Student: The target is a HEAT repeat domain-containing protein, possibly just one domain of it, and the binder is an antibody Fv.

Target: MSCATSEAALVALDQIDRDHYADRLEAVLSDDHHAARRNALISLFKLRGEDVLDDAIGLAADPSDRVRKWAAHVLGGIDDDRARTTLEGLAMSDDSDIVALTARHARSVDPDRFRRRFAGALEEGDTLLPGEDLLNRQPTL

Starting design: VH: DVQLQESGPGLVKPSQSLSLTCSVTGYSKIKSIAKNWIRQFPGNKLEWMGYIAYEEETKYNPSLKNRVSITRDTSKNQFFLKLNSVTAEDTARYYCTRWGIRFDYWGQGTLVTVSA VL: DIVMTQSQKFMSTSVGDRVSITCKASQNGFPLVAWYQQKPGQSPKLLIYSTTSRATGVPDRFTGSGSGTDFTLTINNMKSEDLADYFCQQNGPRRYTFGAGTKLELK

Backbone model:
């Protein structure tokens, strides 16, 4: 087989692995354990950027204040009117002080600058390999 | 496929406690963010009563004035509602639900009548 | 507490019509809205979450919109199977407040 055929096959397999991994992460957004939901959101934001907007908005209503806190962080990195409206809602009416404070800070942040800091590990070659179990990662507060 | 089924007494006397069981059957390995109790009054008004999360964290509708408790038994794949000090105003169809970010599952509901 | 108001209890419509069901929140609290469909004799079913996003398996003819305190569920090309009660719900951190519902009927 030619080298060009082998390279095309490797590129196709890499794309399939990323799509499969993203699909798995999307399923984990509904996991029983809050740390899994939080870590899945963080990983999807690193992988897909602003495409996680609707899921981040949904997780802003999550039962866990840890998940809502990270939904606020993610929304702070998205330049979108619905992200800003959701952050206003969290800042004004969330019953967790940590969530409300996070939302206020996220509203004042330049989304592009925040997103670059947040996604820095992904740009440095950090990969979310197929099969990696996000439940076993140490959560950040 | 996933099925939720409510069970318990259909008639409860005023001042007593209402106890209901939600059993999850079928393809029950689908994870969910929360397990809820929601009731529907005559006239179709819906009221969220509370939830229990996997880590057993519970939250309740404040309008129920601490009359409600939700518990679970993971070994039997069941969760439970207890509502104390019922009155005729607690007559409703009671649903158990499970939902994630993009989906929900509801039982078919069980009618509970509070009457002397 | 936030009250979700569906000002029309009934709406008359015809197959093929575009139908808009409205819901108003009493204040700017947590402005995210879900929509539920309940057919006669059935349990409610999630249609829309996060104001605009369709739940898994929901047909494209259902769309959600809204901002501030005003939210809308739109059914394009209404079908007979869409005759149901429709409820909005405000998703709050400690509460999930429902509107009183809007029943779609044939003219």
């Amino acid at each position: 087989m030619s080298c060009a055929t082998s390279e095309a096959a490797l590129v196709a397999l890499d794309q399939i692995d990323r799509d499969h991994y993203a699909d798995r992460l999307e399923a984990v957004l509904s996991d029983d354990h809050h740390a899994a939901r939080r870590n899945a959101l963080i990983s999807l934001f690193k992988l897909r950027g602003e495409d996680v907007l609707d899921d981040a908005i949904g997780l802003a209503a999550d039962p866990s204040d840890r998940v809502r806190k990270w939904a606020a962080h993610v929304l702070g990195g998205i330049d979108d009117d619905r992200a800003r409206t959701t952050l206003e809602g969290l800042a004004m009416s969330d019953d967790s002080d940590i969530v409300a404070l996070t939302a206020r800070h996220a509203r004042s942040v330049d989304p592009d600058r925040f997103r670059r800091r947040f996604a820095g590990a992904l740009e440095e070659g950090d990969t979310l390999l197929p099969g990696e179990d996000l439940l076993n990662r140490q959560p950040t507060l | 496929d996933v099925q939720l089924q409510e069970s318990g007494p259909g008639l409860v006397k005023p001042s007593q406690s209402l106890s209901l069981t939600c059993s999850v059957t079928g393809y029950s390995k689908i994870k969910s963010i929360a397990k809820n109790w929601i009731r529907q009054f005559p006239g179709n008004k819906l009221e969220w009563m509370g939830y229990i999360a996997y880590e057993e964290e519970t939250k309740y509708n404040p309008s129920l004035k601490n009359r409600v408790s939700i518990t679970r038994d993971t070994s039997k794949n069941q969760f439970f509602l207890k509502l104390n000090s019922v009155t005729a105003e607690d007559t409703a169809r009671y649903y158990c639900t499970r939902w994630g970010i993009r989906f929900d599952y509801w039982g078919q509901g069980t009618l509970v009548t509070v009457s002397a | 507490d936030i009250v979700m108001t569906q000002s029309q209890k009934f709406m008359s419509t015809s197959v093929g019509d575009r139908v808009s069901i409205t819901c108003k929140a009493s204040q700017n609290g947590f402005p995210l809205v879900a929509w539920y469909q309940q057919k006669p004799g059935q349990s409610p079913k999630l249609l829309i979450y996060s104001t605009t996003s369709r739940a898994t398996g929901v047909p494209d003819r259902f769309t959600g919109s809204g901002s501030g305190t005003d939210f809308t569920l739109t059914i394009n090309n209404m079908k007979s199977e869409d005759l149901a009660d429709y409820f909005c719900q405000q998703n709050g951190p400690r509460r999930y407040t429902f509107g009183a519902g809007t029943k779609l009927e044939l003219k």

What is the site like?

Tutor: It spans several helices and their connecting loops, with acidic residues such as D31, D55 and D95 around less polar ones such as I57, A61 and P63. Numbering runs sequentially along each chain. All structures and mutation effects here are computed, not measured.

Student: What happens with VL F30L and S53F together?

Tutor: The pair is predicted to destabilize the complex greatly. In the starting design, F30 in CDR-L1 lies against the target's A60, A61, G89 and L90, while S53 in CDR-L2 hydrogen-bonds to target D54. Leucine offers less surface and phenylalanine lacks the hydroxyl, but the variant has no reliable pose to show which matters.

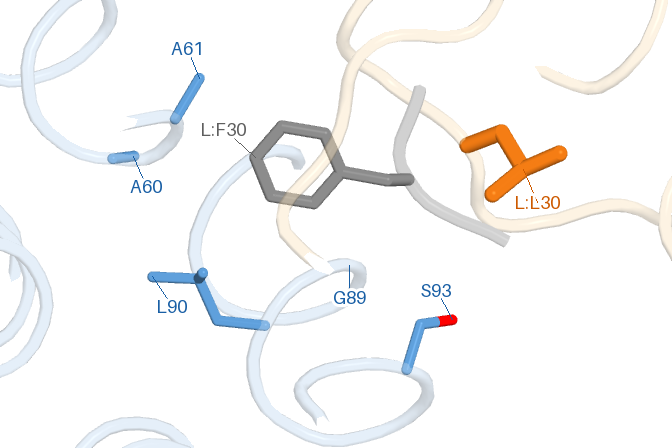
VL F30L near target A60, A61, G89 and L90, with the old side chain gray, the new one orange and target residues blue. Here and below, any dashes link polar atoms that lie close in one sampled model; some don't hold up in repeat predictions, and the text doesn't count them.

Student: And VL P31L, in CDR-L1?

Tutor: Predicted stability is essentially unchanged, so the starting design remains the incumbent. Proline touches target T85, whereas leucine finds no lasting partner. That contact seems dispensable, or is offset by shifts elsewhere.

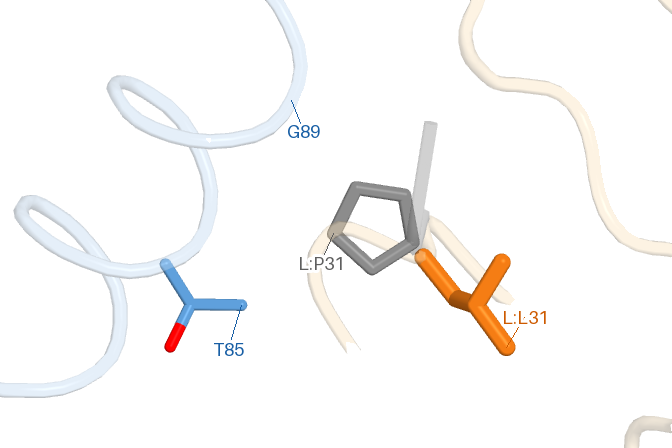
VL P31L with target T85 and G89.

Student: What about VH Y51W and E55D with VL P93E?

Tutor: That design is computed to be highly unfavorable and cannot be placed with confidence. In the incumbent's CDR-H2, Y51 rests on target P63 and E55 hydrogen-bonds to target H34; P93 in CDR-L3 touches target D94. A bulkier ring, a shorter reach or an added charge beside an aspartate could each be responsible.

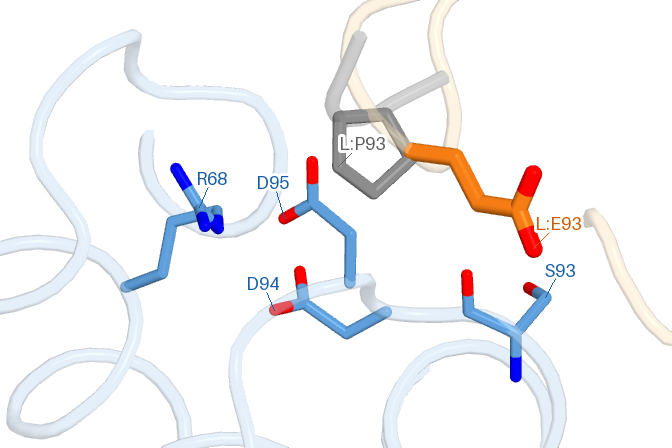
VL P93E laid onto the earlier pose, with target R68, S93, D94 and D95.

Student: How does VH A34Q fare?

Tutor: It is predicted to destabilize the complex severely. This CDR-H1 alanine only grazes target P63, and the glutamine variant has no dependable pose, so the contacts leave the loss unexplained.

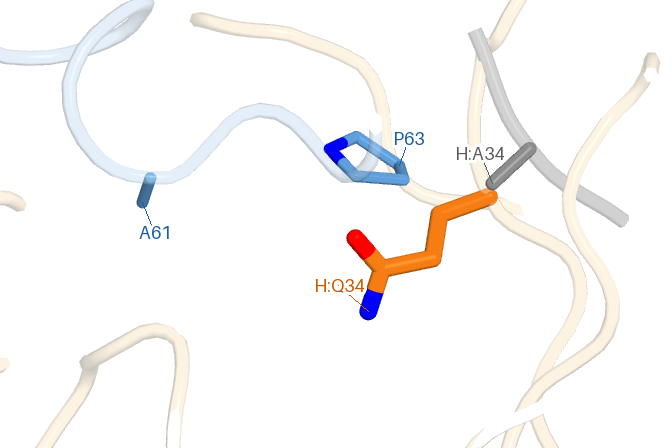
VH A34Q with target A61 and P63.

Student: And VL S50K, in CDR-L2?

Tutor: It is computed to be very unfavorable. Serine sits against target I57 and hydrogen-bonds to the backbone of D54 and G58. Lysine might seem suited to an acidic surface, but it may be too long for so close an approach. No trustworthy pose emerges to check this.

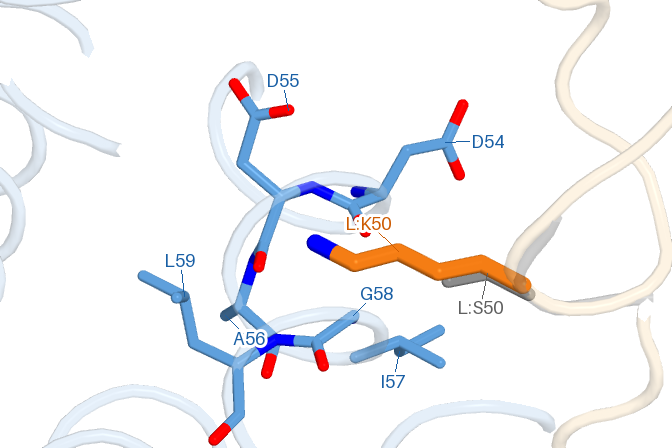
VL S50K laid onto the earlier pose, with target D54, I57 and G58.

Student: What does VL P93N do?

Tutor: It is predicted to stabilize the complex greatly, and this design becomes the incumbent. Proline merely rests against target D94, whereas asparagine hydrogen-bonds to the backbone of target S93. Neighboring VL R94 gains contact with target A61 and R68, despite the latter's like charge, while VL Y96 loses its bond to A61. A neutral polar side chain plausibly suits this loop's exposed backbone.

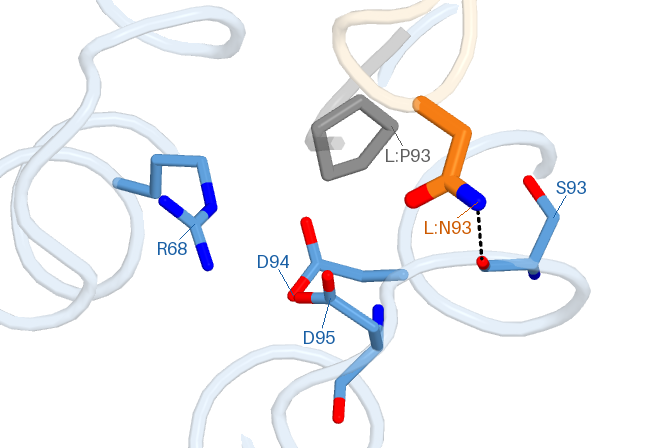
VL P93N with target R68, S93, D94 and D95.

Student: What if that design takes VL S53Y and R94K?

Tutor: The combination is computed to be strongly unfavorable. Tyrosine keeps serine's hydrogen bond to target D54. Lysine, though still positive, loses arginine's salt bridge to target D95 and its contact with A61, yet stays near positive R68. VL S50 and T52 also lose hydrogen bonds to target R82, so either mutation could contribute.

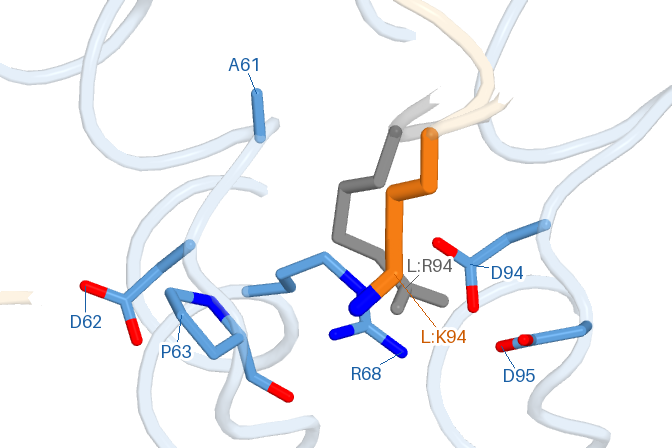
VL R94K with target A61, R68, D94 and D95.

Student: How about VH I33Q, in CDR-H1?

Tutor: This is predicted to destabilize the complex. Isoleucine fits against target S30, R37 and P63; glutamine keeps only the latter two, and adjacent VH S32 loses a hydrogen bond to target D32. A branched, nonpolar side chain probably seats this loop better.

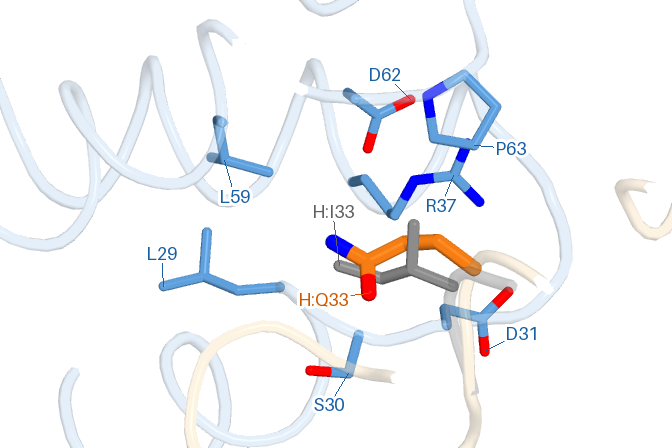
VH I33Q with target S30, R37 and P63.

Student: And VL G29H?

Tutor: It is computed to be about neutral, and the incumbent stays. Glycine and histidine alike only brush target T85, so this CDR-L1 position appears peripheral.

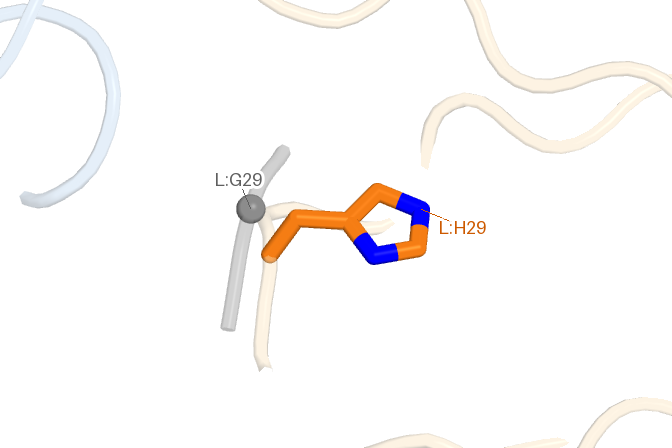
VL G29H, with no target residue close enough to be drawn.

Student: What comes of VL T52V with R94I?

Tutor: Together they are predicted to destabilize the complex sharply. Valine in CDR-L2 still touches target R82 but cannot make threonine's hydrogen bond. Isoleucine gives up the salt bridge to target D95 and the contacts with A61 and R68. Both remove polar partners for charged residues, and their effects cannot be separated.

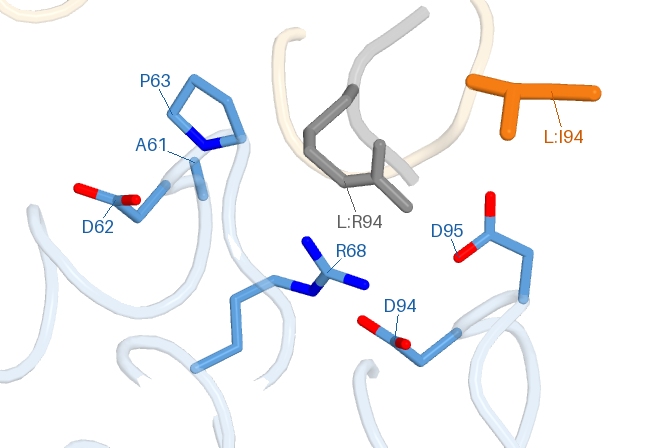
VL R94I with target A61, R68, D94 and D95.

Student: Does VH E57Q, in CDR-H2, matter?

Tutor: The computed effect is negligible, so it is not kept. Glutamate skims target P63 and glutamine skims S64, suggesting that the charge does little here.

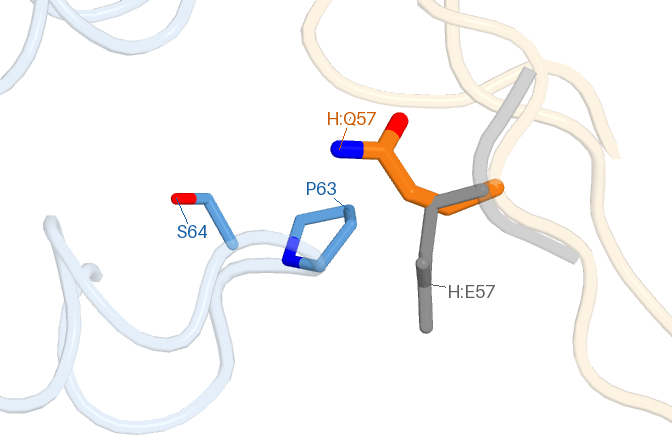
VH E57Q with target P63 and S64.

Student: What about VH A34Q, I101L and F103Y together?

Tutor: This design is computed to be favorable and takes over as the incumbent, retaining VL P93N. In CDR-H3, leucine keeps isoleucine's contacts with target L29, G58 and L59 and the backbone hydrogen bond to S30, and also reaches D55. Tyrosine lies against S30 as phenylalanine does. Q34 now rests on target P63, and VL Y49 gains a hydrogen bond to D55. Closer packing may help, but no single mutation can be credited. Since A34Q alone is very unfavorable in the starting design, its effect seems to depend on context.

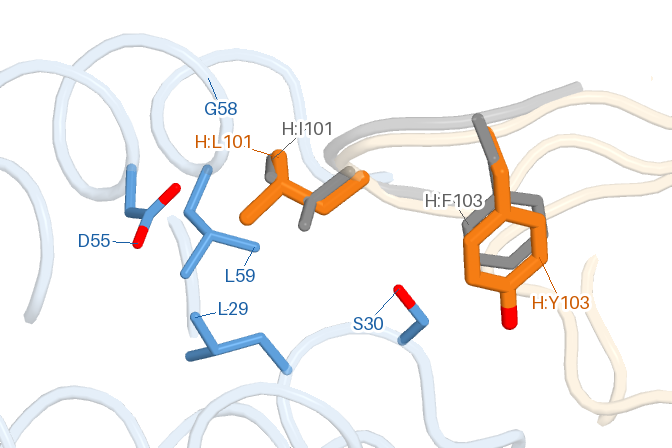
VH I101L and F103Y with target L29, S30, D55, G58 and L59.

Student: And adding VH A53T with VL P31L?

Tutor: The pair is predicted to stabilize the complex, and both are carried forward. Threonine in CDR-H2 touches target P63, as alanine does. Leucine gives up proline's contacts with target R82, T85 and T86, while VL F30 gains E88, VL N93 gains D95, and VH Q34 leaves P63. These shifts do not clearly explain the gain. P31L alone is neutral in the starting design, but that different background cannot establish A53T as the cause.

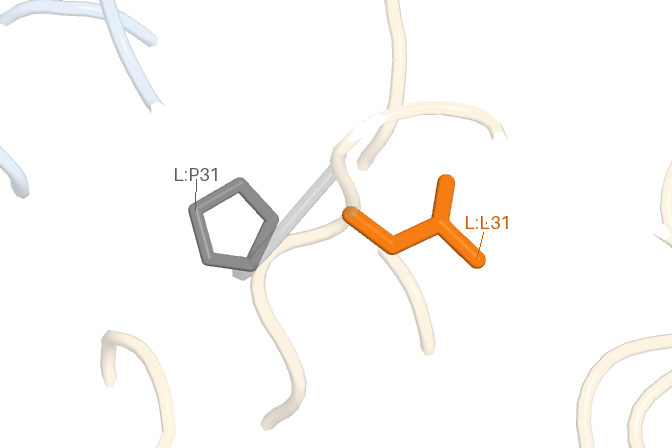
VL P31L, with the old binder laid onto the new pose and no target residue close enough to be drawn.

Student: What do VH E56G, E57D and D104E do?

Tutor: They leave predicted stability much the same, and the incumbent stands. These positions in CDR-H2 and CDR-H3 hold no persistent target contact before or after, which likely explains the tolerance.

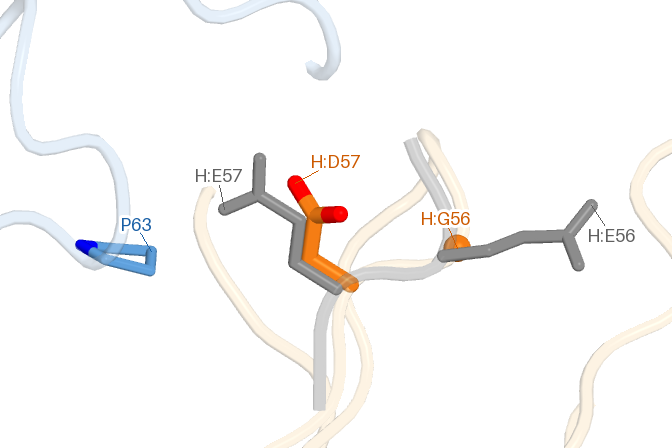
VH E56G and E57D with target P63.

Student: Which design is best overall?

Tutor: The one with VH A34Q, A53T, I101L and F103Y and VL P31L and P93N. It is computed to be far more favorable than the start, with a confidently predicted interface.

Its sequence: VH: DVQLQESGPGLVKPSQSLSLTCSVTGYSKIKSIQKNWIRQFPGNKLEWMGYITYEEETKYNPSLKNRVSITRDTSKNQFFLKLNSVTAEDTARYYCTRWGLRYDYWGQGTLVTVSA VL: DIVMTQSQKFMSTSVGDRVSITCKASQNGFLLVAWYQQKPGQSPKLLIYSTTSRATGVPDRFTGSGSGTDFTLTINNMKSEDLADYFCQQNGNRRYTFGAGTKLELK

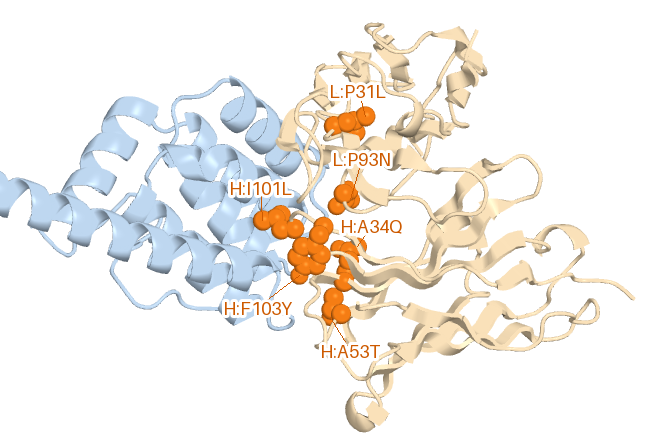
The whole final complex, with the target pale blue, the binder pale orange and side chains that differ from the start as orange spheres.

Student: So what does this target want from a binder?

Tutor: The predictions favor nonpolar packing bordered by specific polar contacts. The clearest single-mutation evidence supports asparagine at VL 93 for the target backbone around S93, isoleucine at VH 33 against target S30, R37 and P63, and small serine at VL 50.

The best model also places VH L101 against target L29, G58 and L59, and aromatic VL F30 against G89 and M92. Positive side chains meet the target's acids: VH K31 with D31, VH R102 with E26 and D55, VH K59 with D95, and VL R94 with D94 and D95. VH E55 and VL T52 hydrogen-bond to target H34 and R82, respectively.

The predictions argue against lysine at VL 50 and glutamine at VH 33. Replacing VL R94 or putting an aromatic at VL 53 also looks risky, though those mutations appear only in combinations. VL 29 and VH 56, 57 and 104 tolerate the changes tried, with little predicted gain.